Researcher: The chemical problem at this site is its mixture. The target offers greasy side chains (M1, I2, V78, M80, L100, L102, L104), but charged ones sit among them: D60, R65, E76, D81, E108, R111. A binder has to bury the first kind without stranding the second. The target is the cyanophage baseplate Pam3 plug gp18 domain-containing protein from Myxococcia, and the binder is a 75-residue minibinder.
Target sequence: MIFTVPCTPDGASRWTQTSALDGVNFVLTFDWNQRMGRWMLSLADSRGGAIRSGMILNVDVPLLRGVVDSRRPRGELVVMDASGAGDLDPGFSDLGSRFLLLYLDAAELGR
Starting binder sequence: DDDDDDYITINVSEKAFDTLADIFAYYGDVEVKEVDYKGDRYLLIGSKNSYLAFNLNTGKFSTDKKEYREILKAQ

Predicted structure:
């Protein structure tokens, strides 16, 4: 299945949430880098052990492809522009609205 | 049937379907088909247990298995 990972910053420039990905809980930290004008995502296991930090959220970039850590989610994370324009990456106010963080689960990928 | 599946229907750019196909191909074997259906051209991305329909004319991306099957049947 492909589903939206909820991103509800409520005006915060940094927040942490727990998301279930393929039935396993992961800790996701979202951090707005004002200098770059980009959201950053950090991924940790359920105990807070870092798996991959500081991933820049650009549209149409698979985030987990190069992560060789065996604890990583077995699916894939990617940000897509739900407006169809495809001309921008997520801004401060539109991550989770125009720009959706999608998870393609293990079954979806044939794994 | 399909109303028990969570599915997404959104508009995305043409680049997005290339990215989805590349993701599927990276993780396993994938079959990609282009078909015409009701005047629009579709890209169907199928894996062992998953099927996606992408309308190349509208940019509409859907994970609805019923829609995928209907488009494939009308080939």
């Amino acid at each position: 299945m492909i589903f939206t990972v909820p991103c509800t910053p409520d005006g915060a420039s940094r927040w942490t949430q727990t998301s279930a990905l393929d039935g396993v809980n992961f800790v996701l930290t979202f951090d707005w880098n004002q200098r770059m004008g980009r959201w950053m995502l950090s991924l940790a296991d359920s105990r807070g052990g870092a798996i991959r930090s500081g991933m820049i959220l650009n549209v149409d970039v698979p985030l987990l492809r190069g992560v060789v850590d065996s604890r990583r989610p077995r699916g894939e994370l990617v940000v897509m522009d739900a407006s169809g324009a495809g001309d921008l990456d997520p801004g401060f106010s539109d991550l989770g609205s125009r720009f959706l963080l999608l998870y393609l689960d293990a079954a979806e990928l044939g794994r | 049937d399909d109303d028990d599946d969570d599915y997404i229907t959104i508009n995305v750019s043409e680049k997005a379907f290339d990215t989805l196909a590349d993701i599927f191909a990276y993780y396993g074997d994938v079959e990609v088909k282009e078909v015409d259906y009701k005047g629009d051209r579709y890209l169907l991305i199928g894996s062992k247990n998953s099927y996606l329909a992408f309308n190349l004319n509208t940019g509409k991306f859907s994970t609805d298995k019923k829609e995928y099957r209907e488009i494939l049947k009308a080939q």
How does the starting binder handle that mixture?

Modeller: Mostly with its first helix. Binder A16 and L20 rest against target M80, I23 sits on P62, E76 and V78, and F24 covers E108 and L109. Binder D22 forms a salt bridge with R65, while Y26 and Y27 add hydrogen bonds. Beyond the helix, I10 on the first strand meets A82 and L100, S50 hydrogen-bonds to E108, and L52 and T63 cover I2. All of this is computed, poses and rankings alike: a model judges the interface, and nothing has been measured in a lab.

Researcher: Start with a loop. Does the S47N variant retain less affinity for the target than the current lead, which is still the starting design?

Modeller: No, it is predicted to retain about the same, so the starting design stays the lead. Binder S47 only grazes target E108, L109 and G110, and N47 does likewise. One small polar side chain replaces another at the edge of the contact, which probably explains the quiet result.

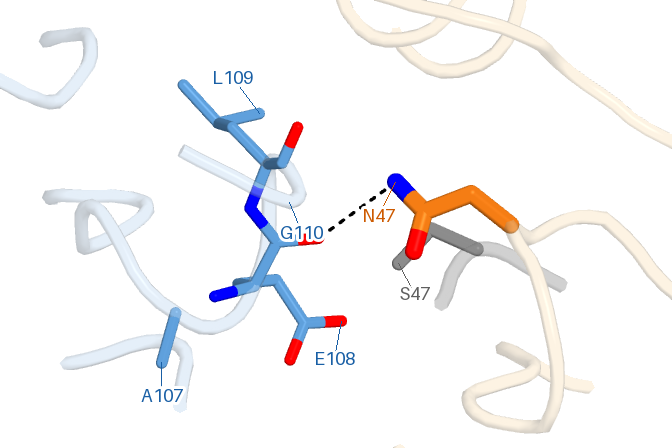
Binder S47N near target A107, E108, L109 and G110, with the old side chain in gray, the new one in orange and the target's residues in blue. Throughout, dashed lines are the polar contacts of just the one model drawn; the text goes by what most predictions agree on, which may be fewer bonds.

Researcher: Now a group, mostly on the first helix: A16V+L20F+D22Y+S47M. Would this variant bind the target weaker than the current lead, or stronger?

Modeller: Weaker, most likely, so the lead is unchanged. V16 still meets target M80, and F20 reaches further than L20 did, touching I2, M80 and L104. But Y22 sits on P62 where D22 had paired with R65, and binder Y26 loses its hydrogen bond to the R65 backbone. The lost charge pairing may contribute, though four swaps together can't be untangled.

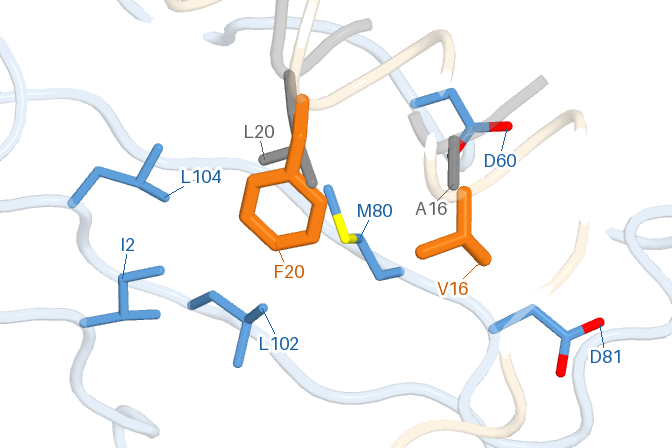
Binder L20F and A16V beside target I2, D60, M80, D81, L102 and L104.

Researcher: A single swap next, in the loop after the first strand. Should V12I go into the affinity-maturation round?

Modeller: Yes; it seems to boost binding, and by a large margin in the predictions. V12I becomes the current lead. The contacts don't account for a gain that size: I12 brushes target D81 and G84 just as V12 did, and Y26 even loses its hydrogen bond to the R65 backbone. The extra greasy bulk of isoleucine may help, but that is only an inference.

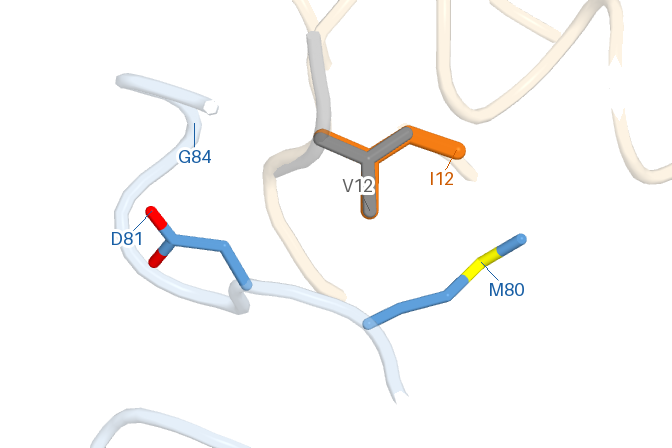
Binder V12I beside target M80, D81 and G84.

Researcher: How would binding to the target shift if the binder took on T19V+D22S+S50A+T63S?

Modeller: It would probably not shift, so the V12I design remains the lead. V19 keeps T19's contacts with target D60 and M80. S22 gives up the salt bridge to R65, A50 gives up the hydrogen bond to E108 while still resting on it, and S63 has a looser hold on I2. Elsewhere, binder D6, I8 and I23 gain contacts with M1, I2 and L104, while I10, Y27 and L52 each lose one. Gains and losses may simply offset each other.

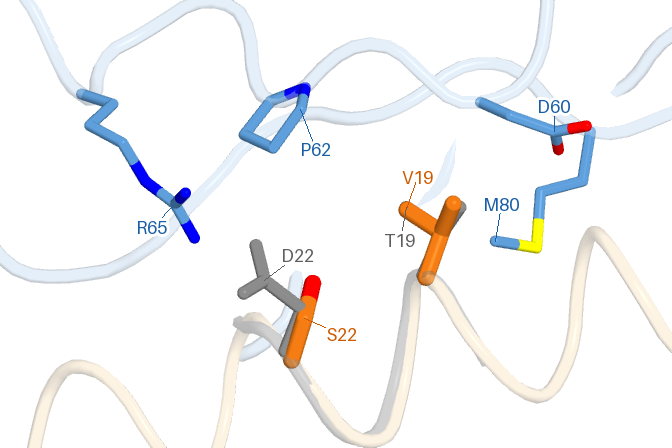
Binder T19V and D22S near target D60, P62, R65 and M80.

Researcher: We would like to know, if possible, whether the I8L+A16S+D22S+S50A variant should be considered a downgrade from the current lead.

Modeller: No, essentially a lateral move by prediction, and the lead stays put. L8 covers target L102 as I8 did. S16 keeps A16's contact with M80 and adds a hydrogen bond to D60, which suits a small polar side chain beside an acid. Against that, S22 loses the salt bridge with R65 and A50 the hydrogen bond to E108. Greasy contacts also appear from binder I12, I23 and F24. No single swap can be credited or blamed.

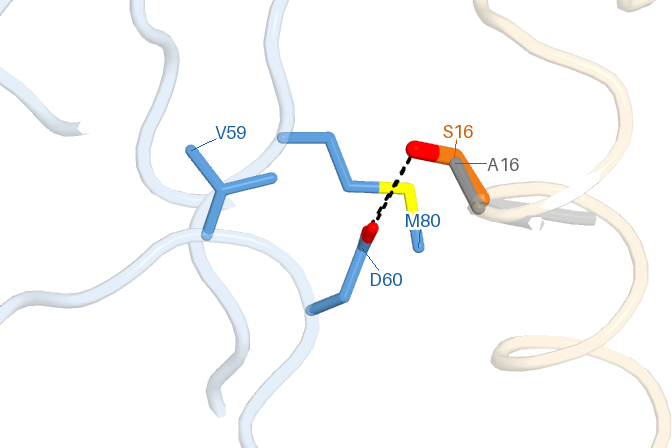
Binder A16S beside target V59, D60 and M80.

Researcher: Back to position 12, with a charge this time. Can I order I12E without worrying about losing binding?

Modeller: No, binding likely drops, and the predicted loss is large. The lead keeps I12. The model finds no pose for this variant that it trusts, so there are no new contacts to read. I12 lies close to target D81, so placing a second negative charge there is a plausible reason, as is the loss of a greasy side chain.

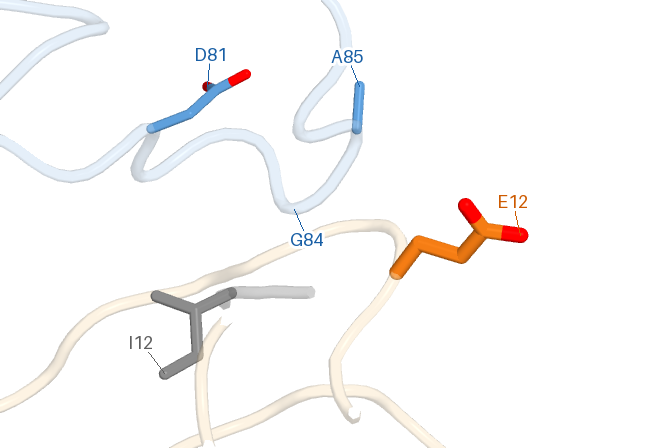
Binder I12E, laid onto the earlier design's pose, near target D81, G84 and A85.

Researcher: Does the I12A+A16N+L20Y+F24Y variant retain less affinity for the target than the current lead?

Modeller: Yes, it is expected to retain far less, and the lead stands. In the lead, A16 rests on target M80, L20 on M80 and L104, and F24 on L104, E108 and L109. The variant's pose is too uncertain to show what replaces those contacts. All four swaps trim or add polarity to greasy side chains, which fits the loss, but the trial can't say which one matters most.

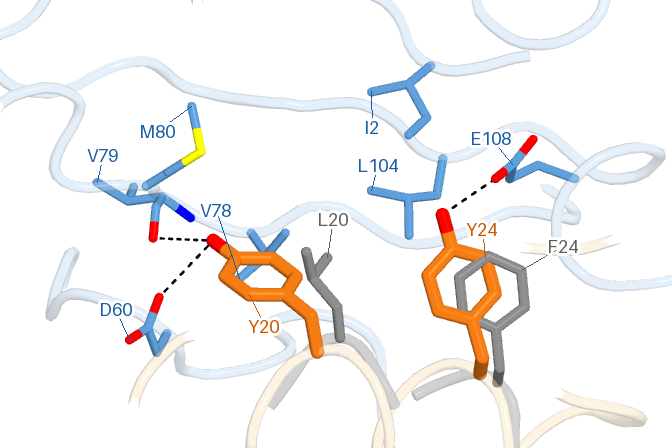
Binder F24Y and L20Y near target I2, D60, V78, V79, M80, L104 and E108.

Researcher: Would the T19A variant bind the target weaker than the current lead, or stronger?

Modeller: Probably neither; the two are predicted to be roughly equal, so T19 stays in the lead. T19 touches both target D60 and M80, while the smaller A19 keeps only D60. The model seems to place little weight on that M80 contact, perhaps because other binder side chains also cover M80.

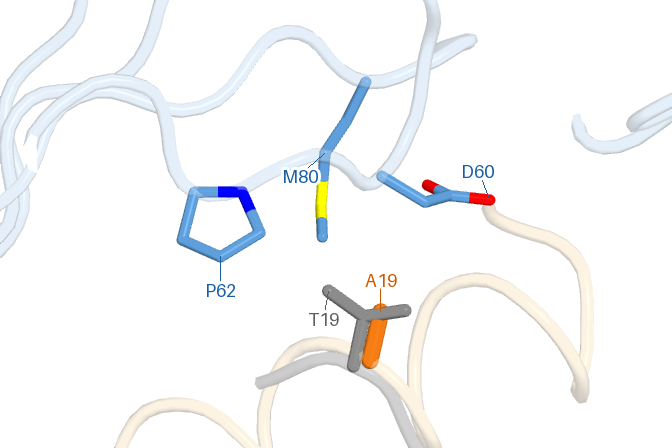
Binder T19A beside target D60, P62 and M80.

Researcher: Should L20M go into the affinity-maturation round?

Modeller: Optional; predicted binding seems unaffected, and the lead keeps L20. M20 holds the same two target residues, M80 and L104, and binder I23 picks up L104 as well. Leucine and methionine are both greasy and similar in size, so the even result is unsurprising.

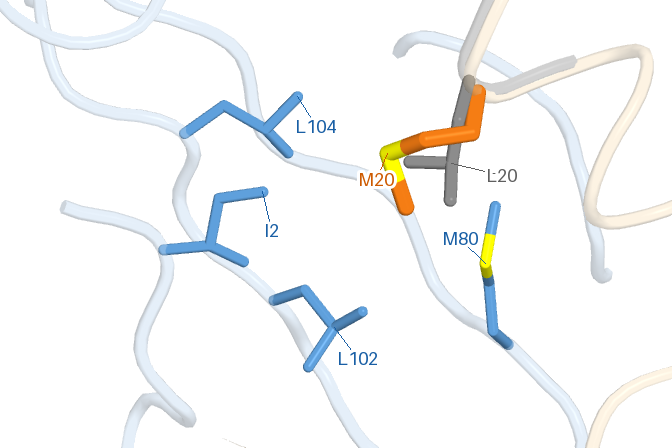
Binder L20M among target I2, M80, L102 and L104.

Researcher: How would binding to the target shift if the binder took on N11T+A16S+A53S+D64S?

Modeller: It would probably strengthen, by a clear but not dramatic step. All four swaps carry forward into a new lead. T11 keeps the backbone-to-backbone hydrogen bond with target G84 that N11 made. S16 stays against M80 and gains a hydrogen bond to D60. Positions 53 and 64 have no steady target contact before or after. The new hydrogen bond is the visible change, but A16S also featured in an earlier group that came out level, so the credit stays shared.

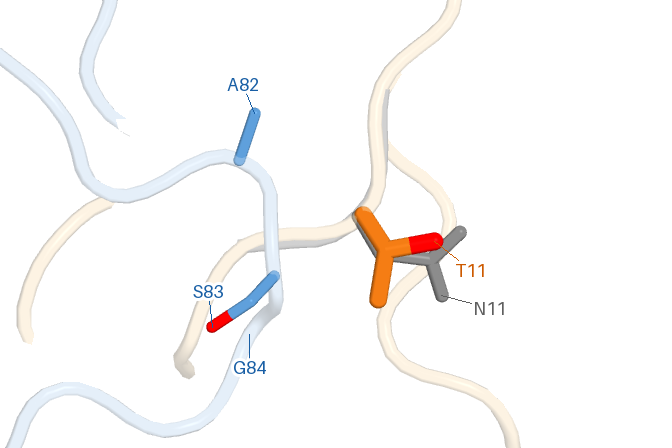
Binder N11T beside target A82, S83 and G84.

Researcher: We would like to know, if possible, whether the K15F+S16D+T19V+N49H variant should be considered a downgrade from the current lead.

Modeller: Yes, a downgrade, and a large one in the predictions, so the lead is unchanged. The pose can't be trusted, so the new contacts are unknown. What is at stake is clearer: S16 hydrogen-bonds to target D60 and rests on M80. D16 would set an acid near an acid, and that repulsion is a reasonable suspect, though three other swaps came with it.

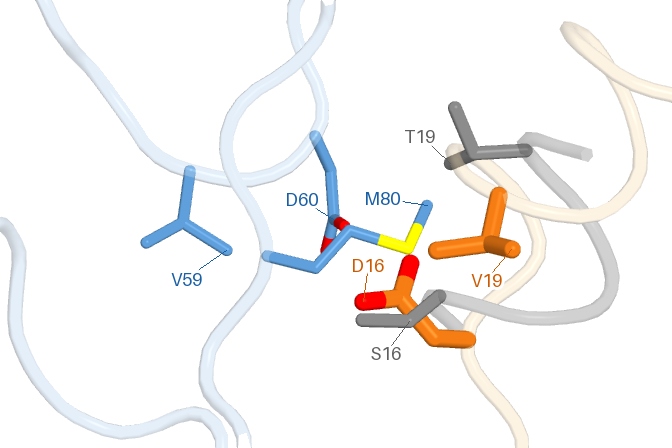
Binder T19V and S16D, laid onto the earlier design's pose, near target V59, D60 and M80.

Researcher: Can I order K15R+S16L+F24L+L52M without worrying about losing binding?

Modeller: No, binding likely drops, again by a large margin, and the lead holds. R15 gains a hydrogen bond to the backbone of target G86. However, L16 keeps M80 without S16's hydrogen bond to D60, L24 holds only L109 where F24 also covered L104 and E108, and M52 moves from I2 to E108. Binder T11, T19 and L20 each lose a contact too. The smaller side chain at 24 covers less, which may be part of the cost.

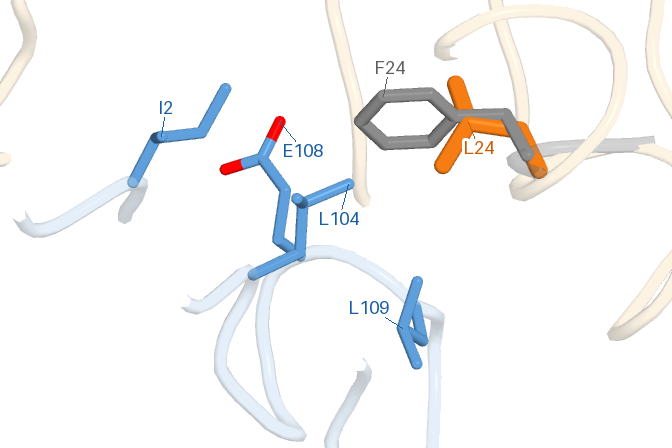
Binder F24L near target I2, L104, E108 and L109.

Researcher: Does the I12D+F61Y variant retain less affinity for the target than the current lead?

Modeller: Yes, it is predicted to retain much less, and I12 and F61 both stay. There is no reliable pose to compare. In the lead, I12 lies lightly against target M80, D81 and G84, and F61 lightly against I2. An acid near D81 again looks unfavorable, in line with I12E, although F61Y is not separated out here.

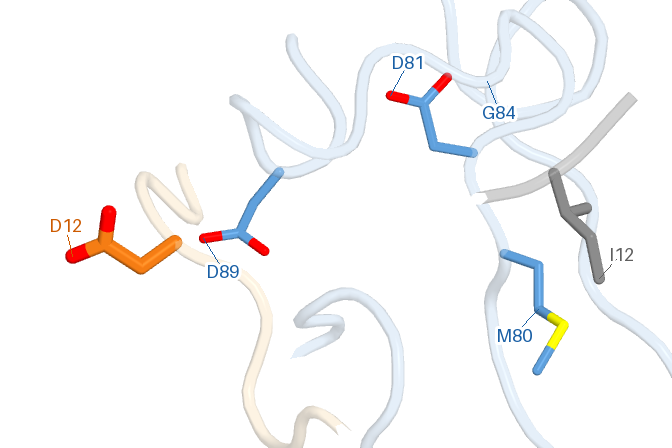
Binder I12D, laid onto the earlier design's pose, near target M80, D81, G84 and D89.

Researcher: Would the Y26D+I45L variant bind the target weaker than the current lead, or stronger?

Modeller: Stronger, most likely, by a clear step, and both swaps join the lead. Y26 rests its ring on target R65; D26 forms a salt bridge with it instead. Opposite charges suit each other, so this is the likelier source of the gain, while position 45 has no steady target contact either way. The pair was never split, though, and some contacts go: T11's backbone hydrogen bond with G84, T19's touch on M80 and Y27's hydrogen bond to R72.

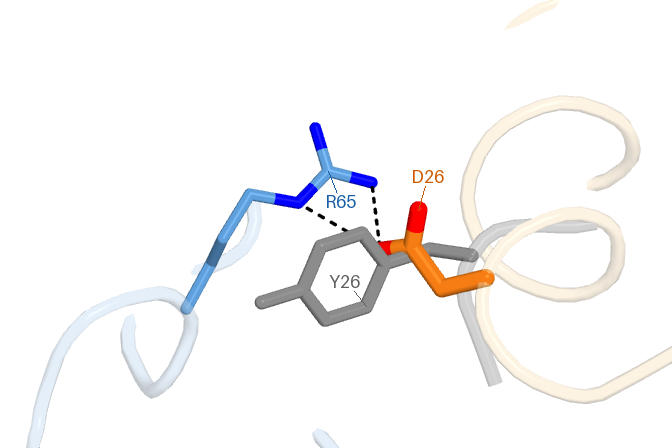
Binder Y26D beside target R65.

Researcher: Should D6N+I8L go into the affinity-maturation round?

Modeller: Optional; binding seems unaffected in the predictions, so the lead stays as it is. N6 sits on target M1 just as D6 does. L8 lightly touches I2 and L102, as I8 does, plus T4, and binder T19 regains M80. Neither swap changes much in size or greasiness where it meets the target.

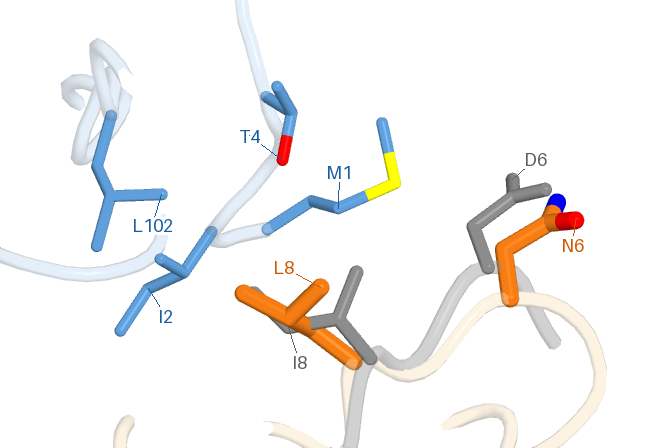
Binder I8L and D6N near target M1, I2, T4 and L102.

Researcher: Take half of that pair alone. How would binding to the target shift if the binder took on D6N?

Modeller: It would probably not shift, and D6 remains in the lead. Both side chains rest on target M1. Removing the negative charge makes no visible difference, which suggests that the charge itself does little in this contact.

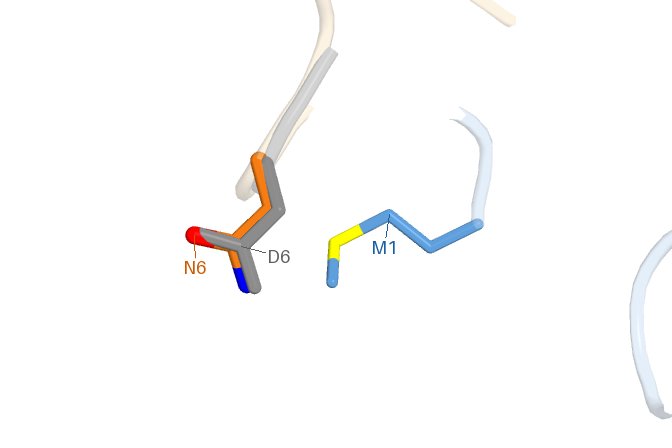
Binder D6N beside target M1.

Researcher: We would like to know, if possible, whether the N49T variant should be considered a downgrade from the current lead.

Modeller: No, essentially a lateral move in the model's view, so N49 stays. N49 hydrogen-bonds to the backbone of target A107. T49 does the same kind of job one step along, bonding to the backbone of E108 and G110 and resting on G110. Either polar side chain seems able to satisfy this stretch of backbone.

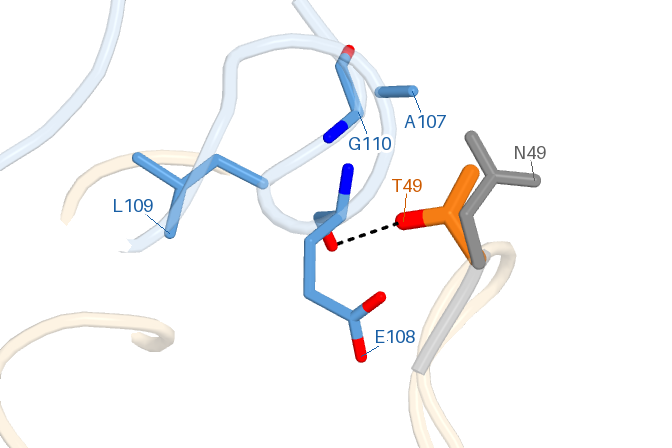
Binder N49T beside target A107, E108, L109 and G110.

Researcher: Can I order L20F+L52Q without worrying about losing binding?

Modeller: No, binding likely drops, by a plain margin, and the lead keeps both leucines. F20 touches more of the target than L20, adding I2 and L102 to M80 and L104. Yet Q52 barely reaches I2, and binder I10, I12 and N49 lose contacts with L100, M80 and the A107 backbone. I8 and T11 gain one each. Polar Q52 is a poor match for greasy I2, but the share owed to each swap is unknown.

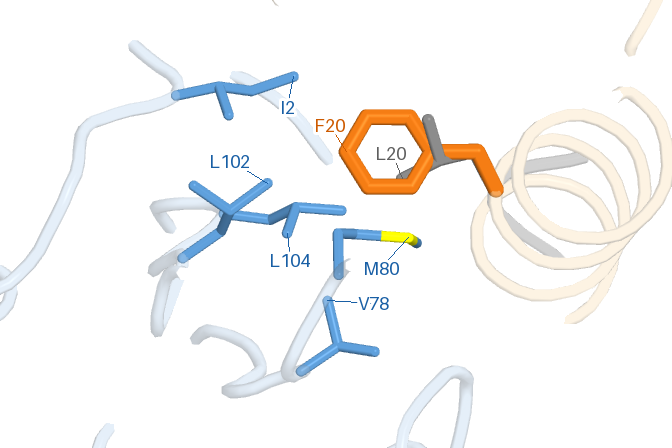
Binder L20F among target I2, V78, M80, L102 and L104.

Researcher: And the other half of the earlier pair: does the I8L variant retain less affinity for the target than the current lead?

Modeller: No, it is predicted to retain the same, and I8 stays. L8 keeps the light touches on target I2 and L102 and adds T4, while T19 again meets M80. Two greasy side chains of equal size appear interchangeable here.

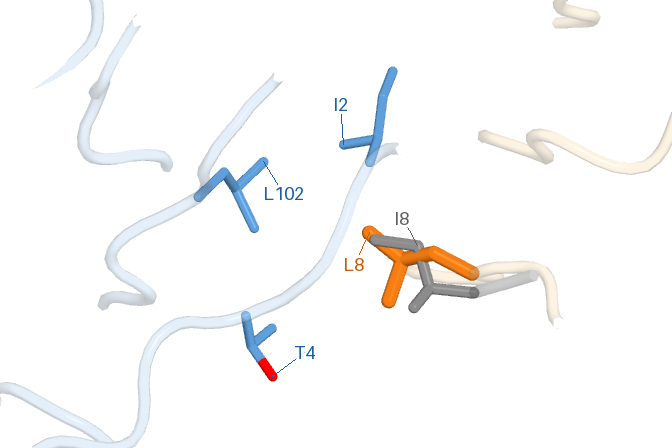
Binder I8L near target I2, T4 and L102.

Researcher: Which design stands at the end?

Modeller: The one carrying V12I, N11T+A16S+A53S+D64S and Y26D+I45L. It is predicted to bind far better than the starting design, with a confident pose.
Final binder sequence: DDDDDDYITITISEKSFDTLADIFADYGDVEVKEVDYKGDRYLLLGSKNSYLSFNLNTGKFSTSKKEYREILKAQ

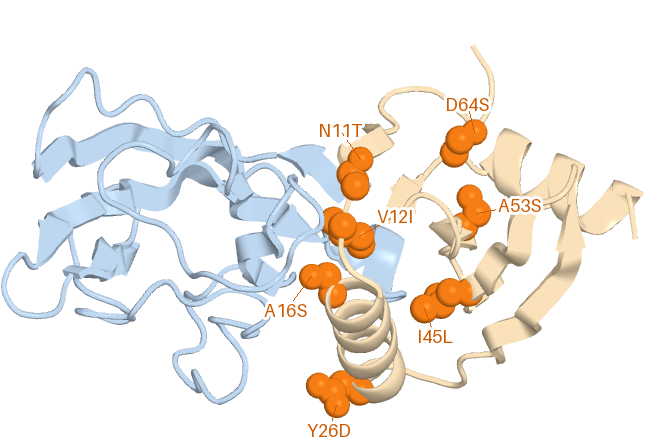
The whole final complex, with the target in pale blue, the binder in pale orange and the side chains that differ from the start as orange spheres.

Researcher: So what does this target want from a binder?

Modeller: The predictions favor a greasy core with polar groups placed to match the charges. At binder position 12, isoleucine is preferred over valine, and acids look worth avoiding near target D81: glutamate fails alone, aspartate in a pair. Position 20 accepts leucine or methionine against M80 and L104; phenylalanine appears only in two weaker groups and tyrosine in one. Phenylalanine at 24 covers L104, E108 and L109, and both groups that replace it do badly. I10, I23 and L52 supply more greasy contact; the first two are never varied, and L52 changes only within losing groups.

For the charges, the predictions favor a small polar serine at 16, close to D60, and an acid at 26, facing R65. Both arrive in groups, so that advice is tentative. Position 49 wants a side chain that can hydrogen-bond to the target's backbone, and asparagine or threonine will do.

Other positions are forgiving: 6, 8, 19 and 47 each tolerate a conservative swap alone. What to avoid, on this evidence, is acid beside the target's acids, and polar or shrunken side chains where its greasy residues need cover.